# Fitting a nanobody to the strands and loops of a Centruroides receptor

This site asked a binder to cover hydrophobic side chains on a set of strands while accommodating the charged and polar residues around them. The target was fibroblast growth factor receptor 1-A-like from Centruroides, and the sequence used may represent a single domain. All structures and binding outcomes described here were computed, not measured.

Target sequence: MQLKYLIRWTTLTTLFVLVASSNDVPKVEPFNFQRRVPIGEKTIATCLVVSSNGPLTFKWLKDGETMTENTNIRIKQEKDYSFMVIEHAVTDDQGNYTCVVTNNFGSDSYTAQLLVEGLV

Starting nanobody: QVQLQESGGGLVQPGGSLRLSCIASGRTSRILSIGWFRQVPGKERTFVSGIFLPIDDTYYVNSVKGRFTISRDRAKNTVYLQMNSLKPEDTAVYYCAAGHGFNSWRYWGQGTQVTVSS

Predicted starting complex, target first:
Amino acid sequence: MQLKYLIRWTTLTTLFVLVASSNDVPKVEPFNFQRRVPIGEKTIATCLVVSSNGPLTFKWLKDGETMTENTNIRIKQEKDYSFMVIEHAVTDDQGNYTCVVTNNFGSDSYTAQLLVEGLV
Amino acid sequence: QVQLQESGGGLVQPGGSLRLSCIASGRTSRILSIGWFRQVPGKERTFVSGIFLPIDDTYYVNSVKGRFTISRDRAKNTVYLQMNSLKPEDTAVYYCAAGHGFNSWRYWGQGTQVTVSS
């Protein structure tokens, strides 16, 4: 009897705490790569946030794995967007690239496919 | 709302040069790319060259590499396309375009004719 009331009170309290405005969560503008990128060509993807509240953190994934910069890949973050540049595309660059954007209220993400064309 | 105004088109002999200009005005704060497309009658517009404004990175289609150079003047809000060693196949209407990146070209100029013939 008392346990049922305690669970209900806890549940109601949890519901009040979990109410967040959807306008506070970041919203990523859809992006895509150039349609088939030839081997050796430069390509860029831009992750732009349409609306958000407070500071933003950007993260890039390739096929679910966190990306890091190297001599061929540049990743930069600005206040409300991030971009990644592949200087010379190779076949191993083909795959799914995800931009994840996070603020204090939540996250949003978008995934674009990069196809690399071998000129064959 | 962004407005783009092209200029610099004209008639030139093969091997000649032209410089196209594109002036951007209006609400340009969200514009991350400016570039050039061209169109031959009866065909779709095709990408020629573009510049990613935050880092001044430049991009070219293979057929114009080494002949065309894109640049910008930050003070004049103007992007240039220097076209050298022009060929008859470069004949087209050239359009300036602007957008949020190279996959999101939202704004277009009215076009300027480039004609390369003897």

Numbering runs sequentially along each chain, without an antibody scheme. Every replacement was in the nanobody, and each variant was compared with its parent, the best design up to that point.

In the starting model, the nanobody's Leu32, Phe52, Pro54, Ile55, Tyr59 and Phe102 covered a patch formed by target Ile44, Tyr81 and Phe83. Around it, binder Arg30, Asp57, Lys65 and Arg106 made salt bridges.

## CDR1 and CDR2 around the target's aromatic pair

Leu32Lys + Thr58Asp lowered predicted affinity. In the parent, CDR1 Leu32 rested against target Tyr81, while CDR2 Thr58 only grazed target Lys42. The variant could not be placed reliably, so its new contacts were unknown. Burying a lysine charge where leucine had covered a ring may have been costly, although the aspartate could also have contributed.

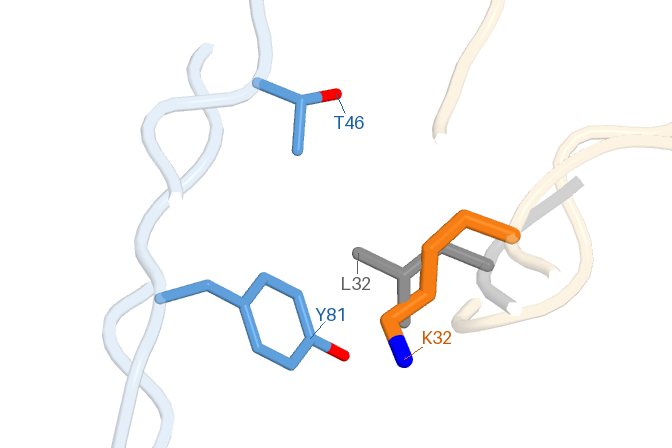
Leu32Lys beside target Thr46 and Tyr81, with the old side chain in gray, the new one in orange and target residues in blue. Each close-up shows one of several predicted models, with close polar atoms joined by dashes; some don't hold up in repeat predictions, and the text doesn't count them.

With Arg30Gln + Ile55Thr, the modelled interaction got weaker. Arg30 in CDR1 had paired with target Asp80 and hydrogen-bonded to the backbone of target Val49, and Ile55 in CDR2 had leaned on target Phe83. No dependable pose emerged, but glutamine cannot form a salt bridge, and threonine offers a ring less nonpolar surface than isoleucine does.

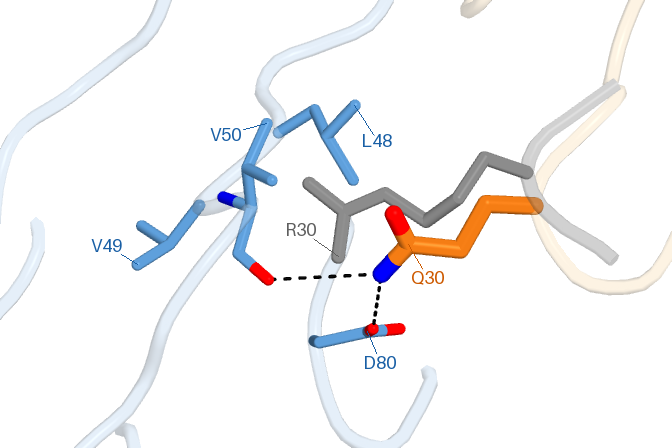
Arg30Gln with target Leu48, Val49, Val50 and Asp80.

Arg30Val + Pro54Met + Tyr59Trp + Asn103Gln gave much lower predicted affinity. Besides removing the arginine's polar contacts, it enlarged three residues already touching the target: Pro54 at target Tyr81, Tyr59 at target Lys42 and Ile44, and CDR3 Asn103 at target Asn32. Crowding or a loosened CDR2 was plausible, though the model was too uncertain to distinguish them.

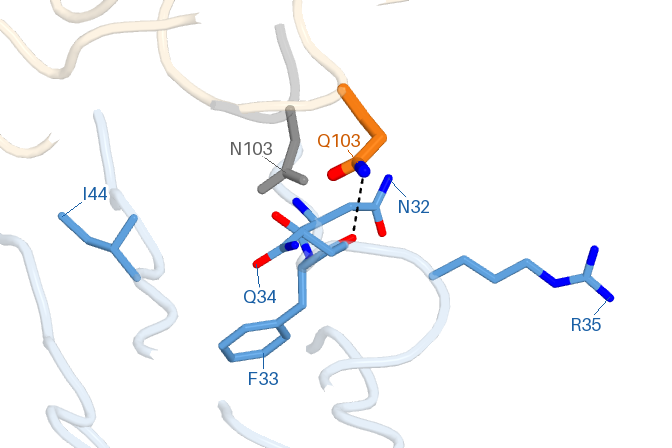
Asn103Gln near target Asn32, Phe33, Gln34, Arg35 and Ile44.

## The charged rim and the surface around target Ile44

Asp57Glu + His100Phe weakened the modelled interaction. CDR2 Asp57 had bridged to target Lys42 and Arg74, close to the like charge of target Glu87. CDR3 His100 had touched target Leu48 and hydrogen-bonded to target Glu29. Glutamate extended the negative charge by one carbon, while phenylalanine gave up the ring nitrogens. Either might have mattered, and the new geometry was unresolved.

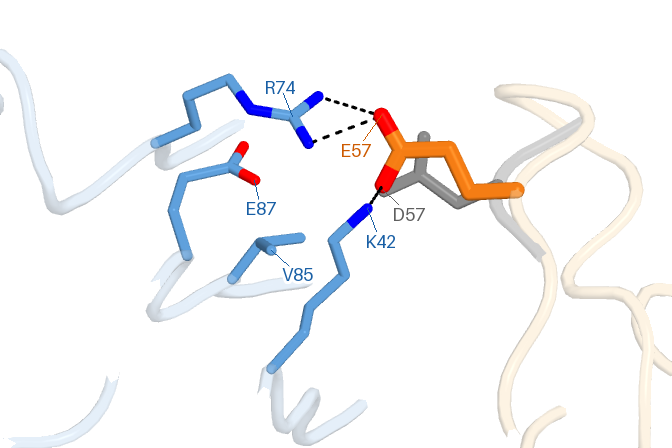
Asp57Glu among target Lys42, Arg74, Val85 and Glu87.

For Arg30Ser + Pro54Asp + Asp57Leu + Arg106Asp, predicted affinity fell sharply. Three salt-bridging side chains disappeared together, including CDR3 Arg106, the partner of target Glu29. Had the parent's pose held, one new carboxylate would have faced that glutamate and another the ring of target Tyr81. Both pairings looked unfavorable, and no convincing pose was found.

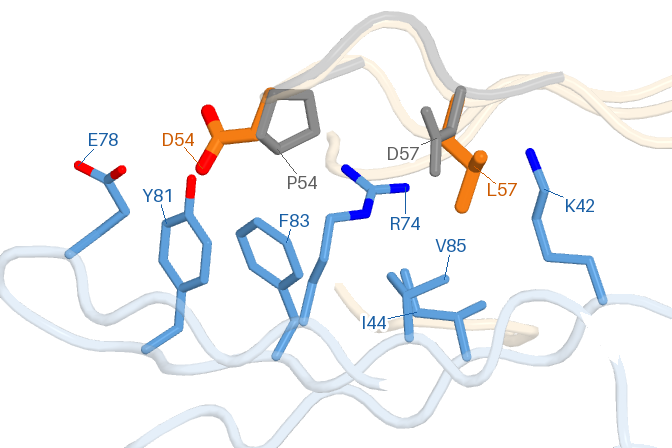
Asp57Leu and Pro54Asp laid onto the parent's pose, near target Lys42, Arg74, Tyr81 and Phe83.

Thr58Asn + Phe102Val left predicted affinity about the same. In CDR3, valine kept the phenylalanine's contact with target Ile44, suggesting that a smaller hydrophobic group could serve there, while Asn58 made no lasting contact. Elsewhere, the bridges from binder Asp57 to target Arg74 and from framework Lys65 to target Glu41 were lost, as was the contact of binder Tyr59 with Ile44. The starting design remained the parent.

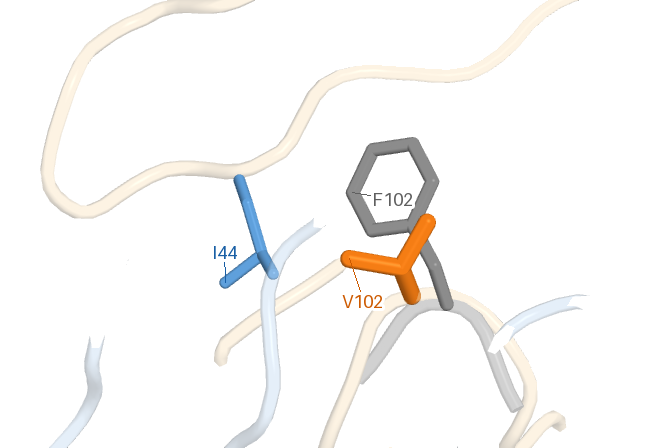
Phe102Val next to target Ile44.

The pair Leu32Tyr + Asp57Ser made the modelled interaction weaker. Tyrosine brought a bulkier group to the place where leucine had met target Tyr81, and serine removed the charge that had paired with target Lys42 and Arg74. Without a trustworthy pose, a steric cost could not be separated from an electrostatic one.

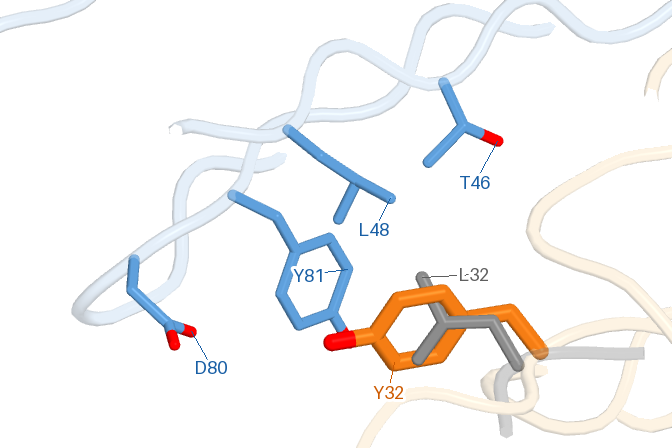
Leu32Tyr with target Thr46, Leu48, Asp80 and Tyr81.

Phe52Leu + Asp57Glu + Phe102Asp + Arg106Gly lowered predicted affinity greatly. CDR2 Phe52 had spanned target Ile44 and Phe83, and binder Phe102 had also covered Ile44. Shrinking one and charging the other probably suited this nonpolar patch poorly. However, the acid at position 57 was also lengthened and the bridge to target Glu29 removed, and the variant's placement was uncertain.

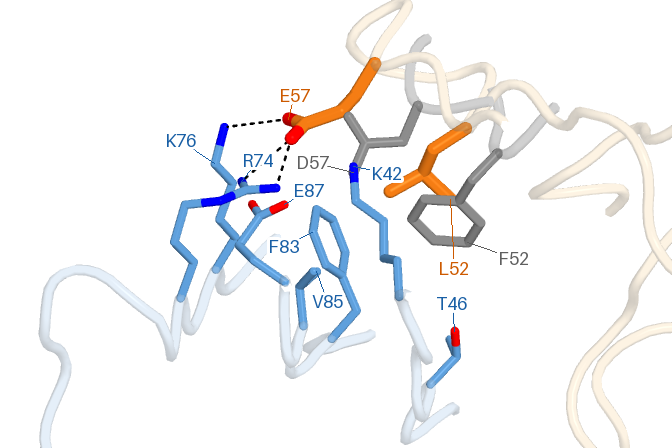
Asp57Glu and Phe52Leu with target residues including Lys42, Thr46, Arg74 and Phe83.

With Pro54Leu + Phe102Tyr, the modelled interaction became much weaker. The original residues had contacted target Tyr81 and Ile44, respectively, and no new contacts could be assigned. Proline restricts the backbone as well as supplying nonpolar surface, so leucine may have altered the CDR2 turn. This pair alone could not rule out a cost from the tyrosine hydroxyl.

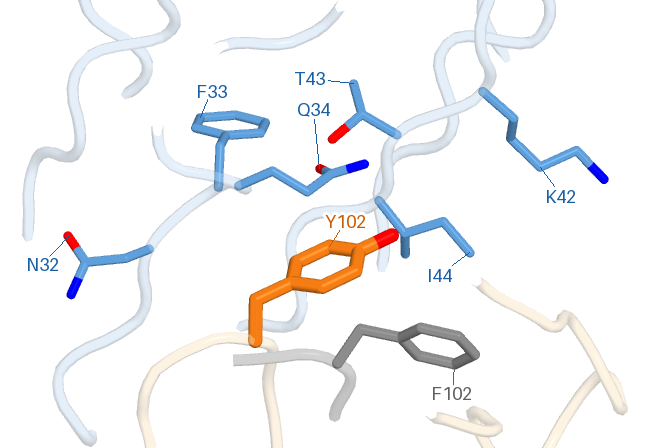
Phe102Tyr near target Asn32, Phe33, Gln34, Lys42, Thr43 and Ile44.

## The flanks at target Leu48 and Lys42

Arg30Phe + Asp57Tyr raised predicted affinity by a large margin and became the new parent. Phe30 traded the arginine's salt bridge and hydrogen bond for packing against target Leu48, Val50 and Asp80. Tyr57 gave up two salt bridges and lay against target Lys42 and Ile44, no longer presenting a negative charge near target Glu87. Exposed salt bridges compete with water, so burying nonpolar surface may have been worth more here.

The pose also shifted. Binder Pro54 reached target Phe83, and binder His100 exchanged its hydrogen bond to target Glu29 for one to the backbone of target Pro30, while its own backbone bonded to target Thr46. Binder Tyr59 left target Ile44. The gain could not be assigned to either new ring alone.

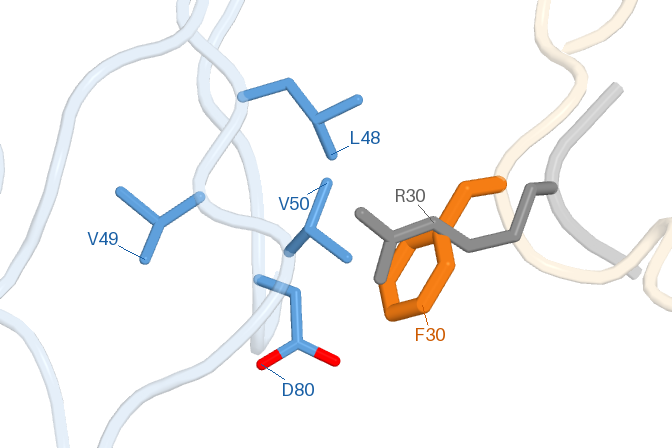
Arg30Phe with target Leu48, Val49, Val50 and Asp80.

Phe30Met + Ile55Asn + Gly101Leu + Ser104Asn made the modelled interaction far weaker. It removed the ring lying over target Leu48 and Val50 and put an amide where isoleucine had met target Phe83. In CDR3, Gly101 had only skimmed target Thr46, and Ser104 the target loop from Pro30 to Asn32. Lost hydrophobic cover and added CDR3 bulk were both possible causes, with no reliable pose to decide between them.

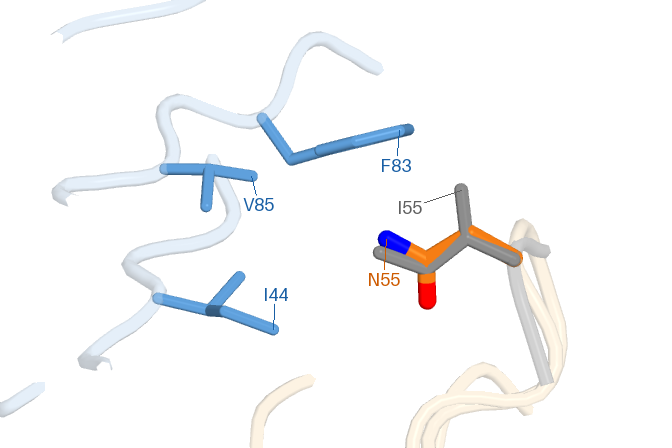
Ile55Asn superimposed on the parent's pose, beside target Ile44, Phe83 and Val85.

After Tyr57Ser + Arg106Leu, predicted affinity was essentially unchanged, and the parent was kept. Serine replaced the ring's packing with a hydrogen bond to target Lys42. Leu106 lost the bridge to target Glu29 and found no steady partner. Binder Phe102 regained target Ile44 and took over the backbone hydrogen bond to target Thr46 from binder His100, which also released target Pro30. Neither Tyr57 nor Arg106 appeared indispensable, though this rearrangement may have compensated for their loss.

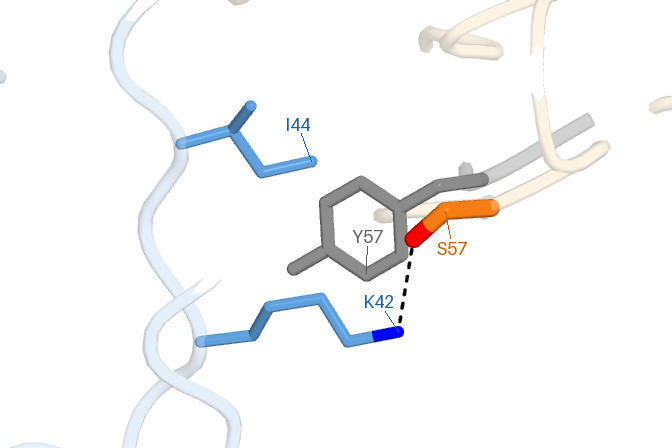
Tyr57Ser beside target Lys42 and Ile44.

## CDR3 and the central strands

Phe102Tyr + Asn103Ser strengthened the modelled interaction, and both replacements were carried forward. In the parent, Phe102 had no persistent contact, whereas Tyr102 settled against target Thr43 and Ile44 and made a backbone hydrogen bond to target Thr46. Ser103 gave up the asparagine's packing on target Asn32, Phe33 and Gln34, along with its hydrogen bond to the Phe33 backbone.

Binder His100 also lost its hydrogen bonds to target Pro30 and Thr46, and binder Phe30 left target Asp80, so the contacts did not fully explain the gain. Phe102Tyr had earlier fared badly alongside Pro54Leu, which suggested that the accompanying replacement or the older pose had been the difficulty.

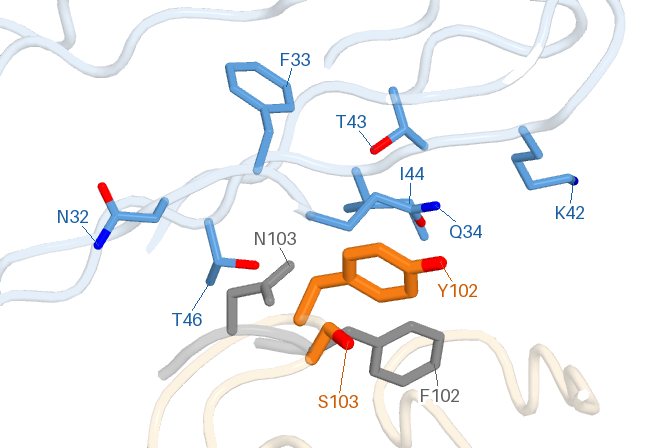
Phe102Tyr and Asn103Ser with target residues including Asn32, Phe33, Gln34, Thr43, Ile44 and Thr46.

Arg27Ile + Pro54Asn produced a steep drop in predicted affinity. CDR1 Arg27 had made only glancing contact with target Val50, while Pro54 had sat against both target Tyr81 and Phe83. The variant could not be positioned with confidence. Exchanging a rigid nonpolar ring for an amide seemed the likelier cause, since every variant that replaced Pro54 fared far worse than its parent, although none changed it alone.

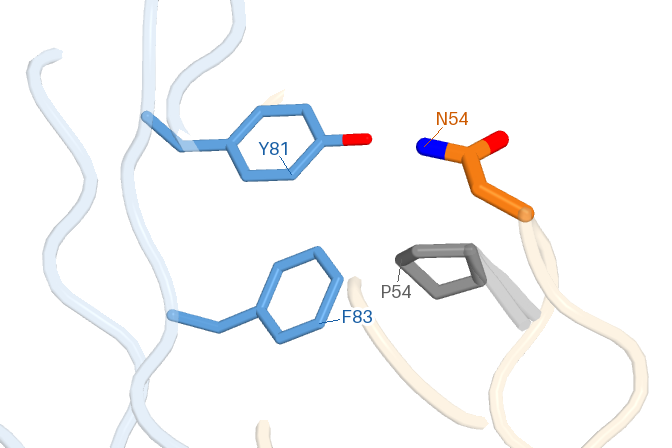
Pro54Asn laid onto the parent's pose, next to target Tyr81 and Phe83.

With Phe30Ile + Phe52Tyr, the modelled interaction held roughly steady, and neither replacement was kept. Ile30 only brushed target Leu48 and Val50, which the phenylalanine had covered. Tyr52 preserved the packing on target Ile44 and Phe83 and added a hydrogen bond to target Thr46, while binder Arg27 gained one to the backbone of Val50. These polar gains may have offset the thinner packing.

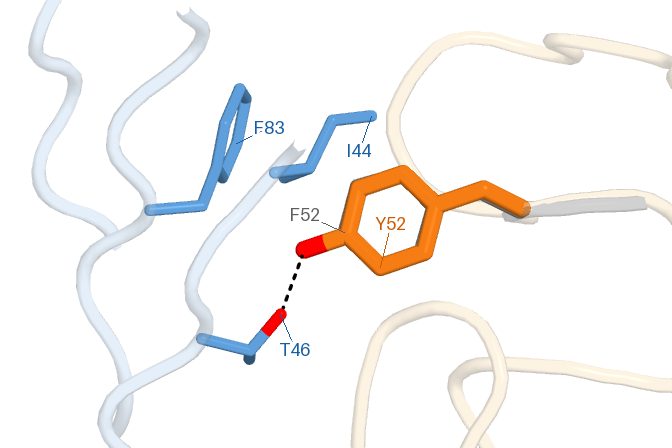
Phe52Tyr with target Ile44, Thr46 and Phe83.

Ser29Arg + His100Tyr + Gly101Ala + Ser103Val gave higher predicted affinity and was adopted. Where His100 had contacted target Leu48, Tyr100 also reached target Glu29 and Val50. Gly101 had scarcely met target Thr46, but the alanine rested on target Phe31. Val103 engaged target Phe33 and Gln34, where serine had held no stable contact.

Binder Tyr102 also gained a hydrogen bond to target Gln34, and binder Phe30 returned to target Asp80. CDR1 position 29 had no steady partner before or after. Modest additions of nonpolar surface along CDR3 probably improved the fit to this target loop, though no single replacement was isolated.

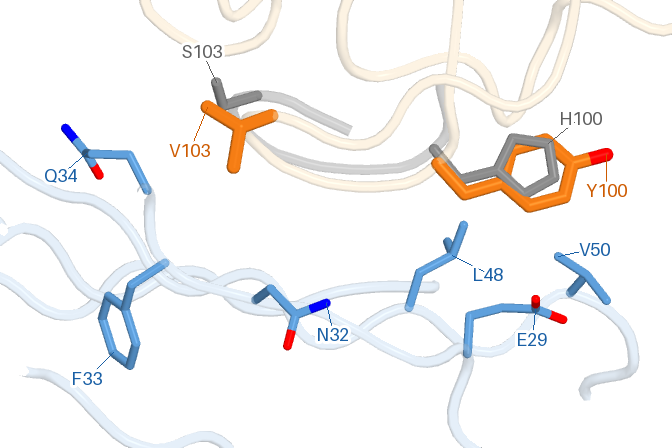
His100Tyr and Ser103Val with target Glu29, Asn32, Phe33, Gln34, Leu48 and Val50.

## The whole interface

The best design overall carried Ser29Arg + Arg30Phe + Asp57Tyr + His100Tyr + Gly101Ala + Phe102Tyr + Asn103Val. Its predicted affinity was far higher than that of the starting nanobody, and its interface was modelled with confidence.

Final nanobody: QVQLQESGGGLVQPGGSLRLSCIASGRTRFILSIGWFRQVPGKERTFVSGIFLPIDYTYYVNSVKGRFTISRDRAKNTVYLQMNSLKPEDTAVYYCAAGYAYVSWRYWGQGTQVTVSS

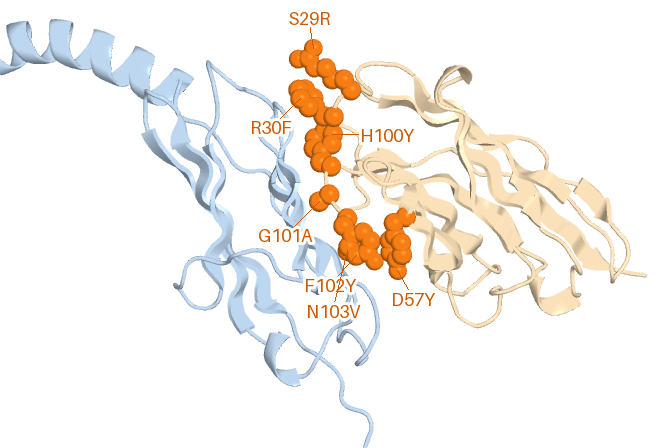
The final complex, with the target in pale blue, the nanobody in pale orange and side chains that differ from the start as orange spheres.

The predictions favored a largely hydrophobic and aromatic binding face. At its center, binder Leu32, an aromatic residue at 52, Pro54 and Ile55 covered target Ile44, Thr46, Tyr81 and Phe83. Rings at binder positions 30 and 100 extended that cover over target Leu48 and Val50, although isoleucine at 30 was tolerated alongside Tyr52. In CDR3, small nonpolar residues at 101 and 103 suited target Phe31 and Phe33, and Tyr102 reached from target Ile44 to Gln34.

The rim appeared more forgiving, since binder Tyr57 and Arg106 could be exchanged together for serine and leucine with little predicted change. The choices to avoid, judged only from combined replacements, were losing Pro54, making position 55 polar, putting lysine or tyrosine at 32 and placing an acid at 102. Overall, the predictions favored preserving the nonpolar center and packing outward from it over retaining every salt bridge.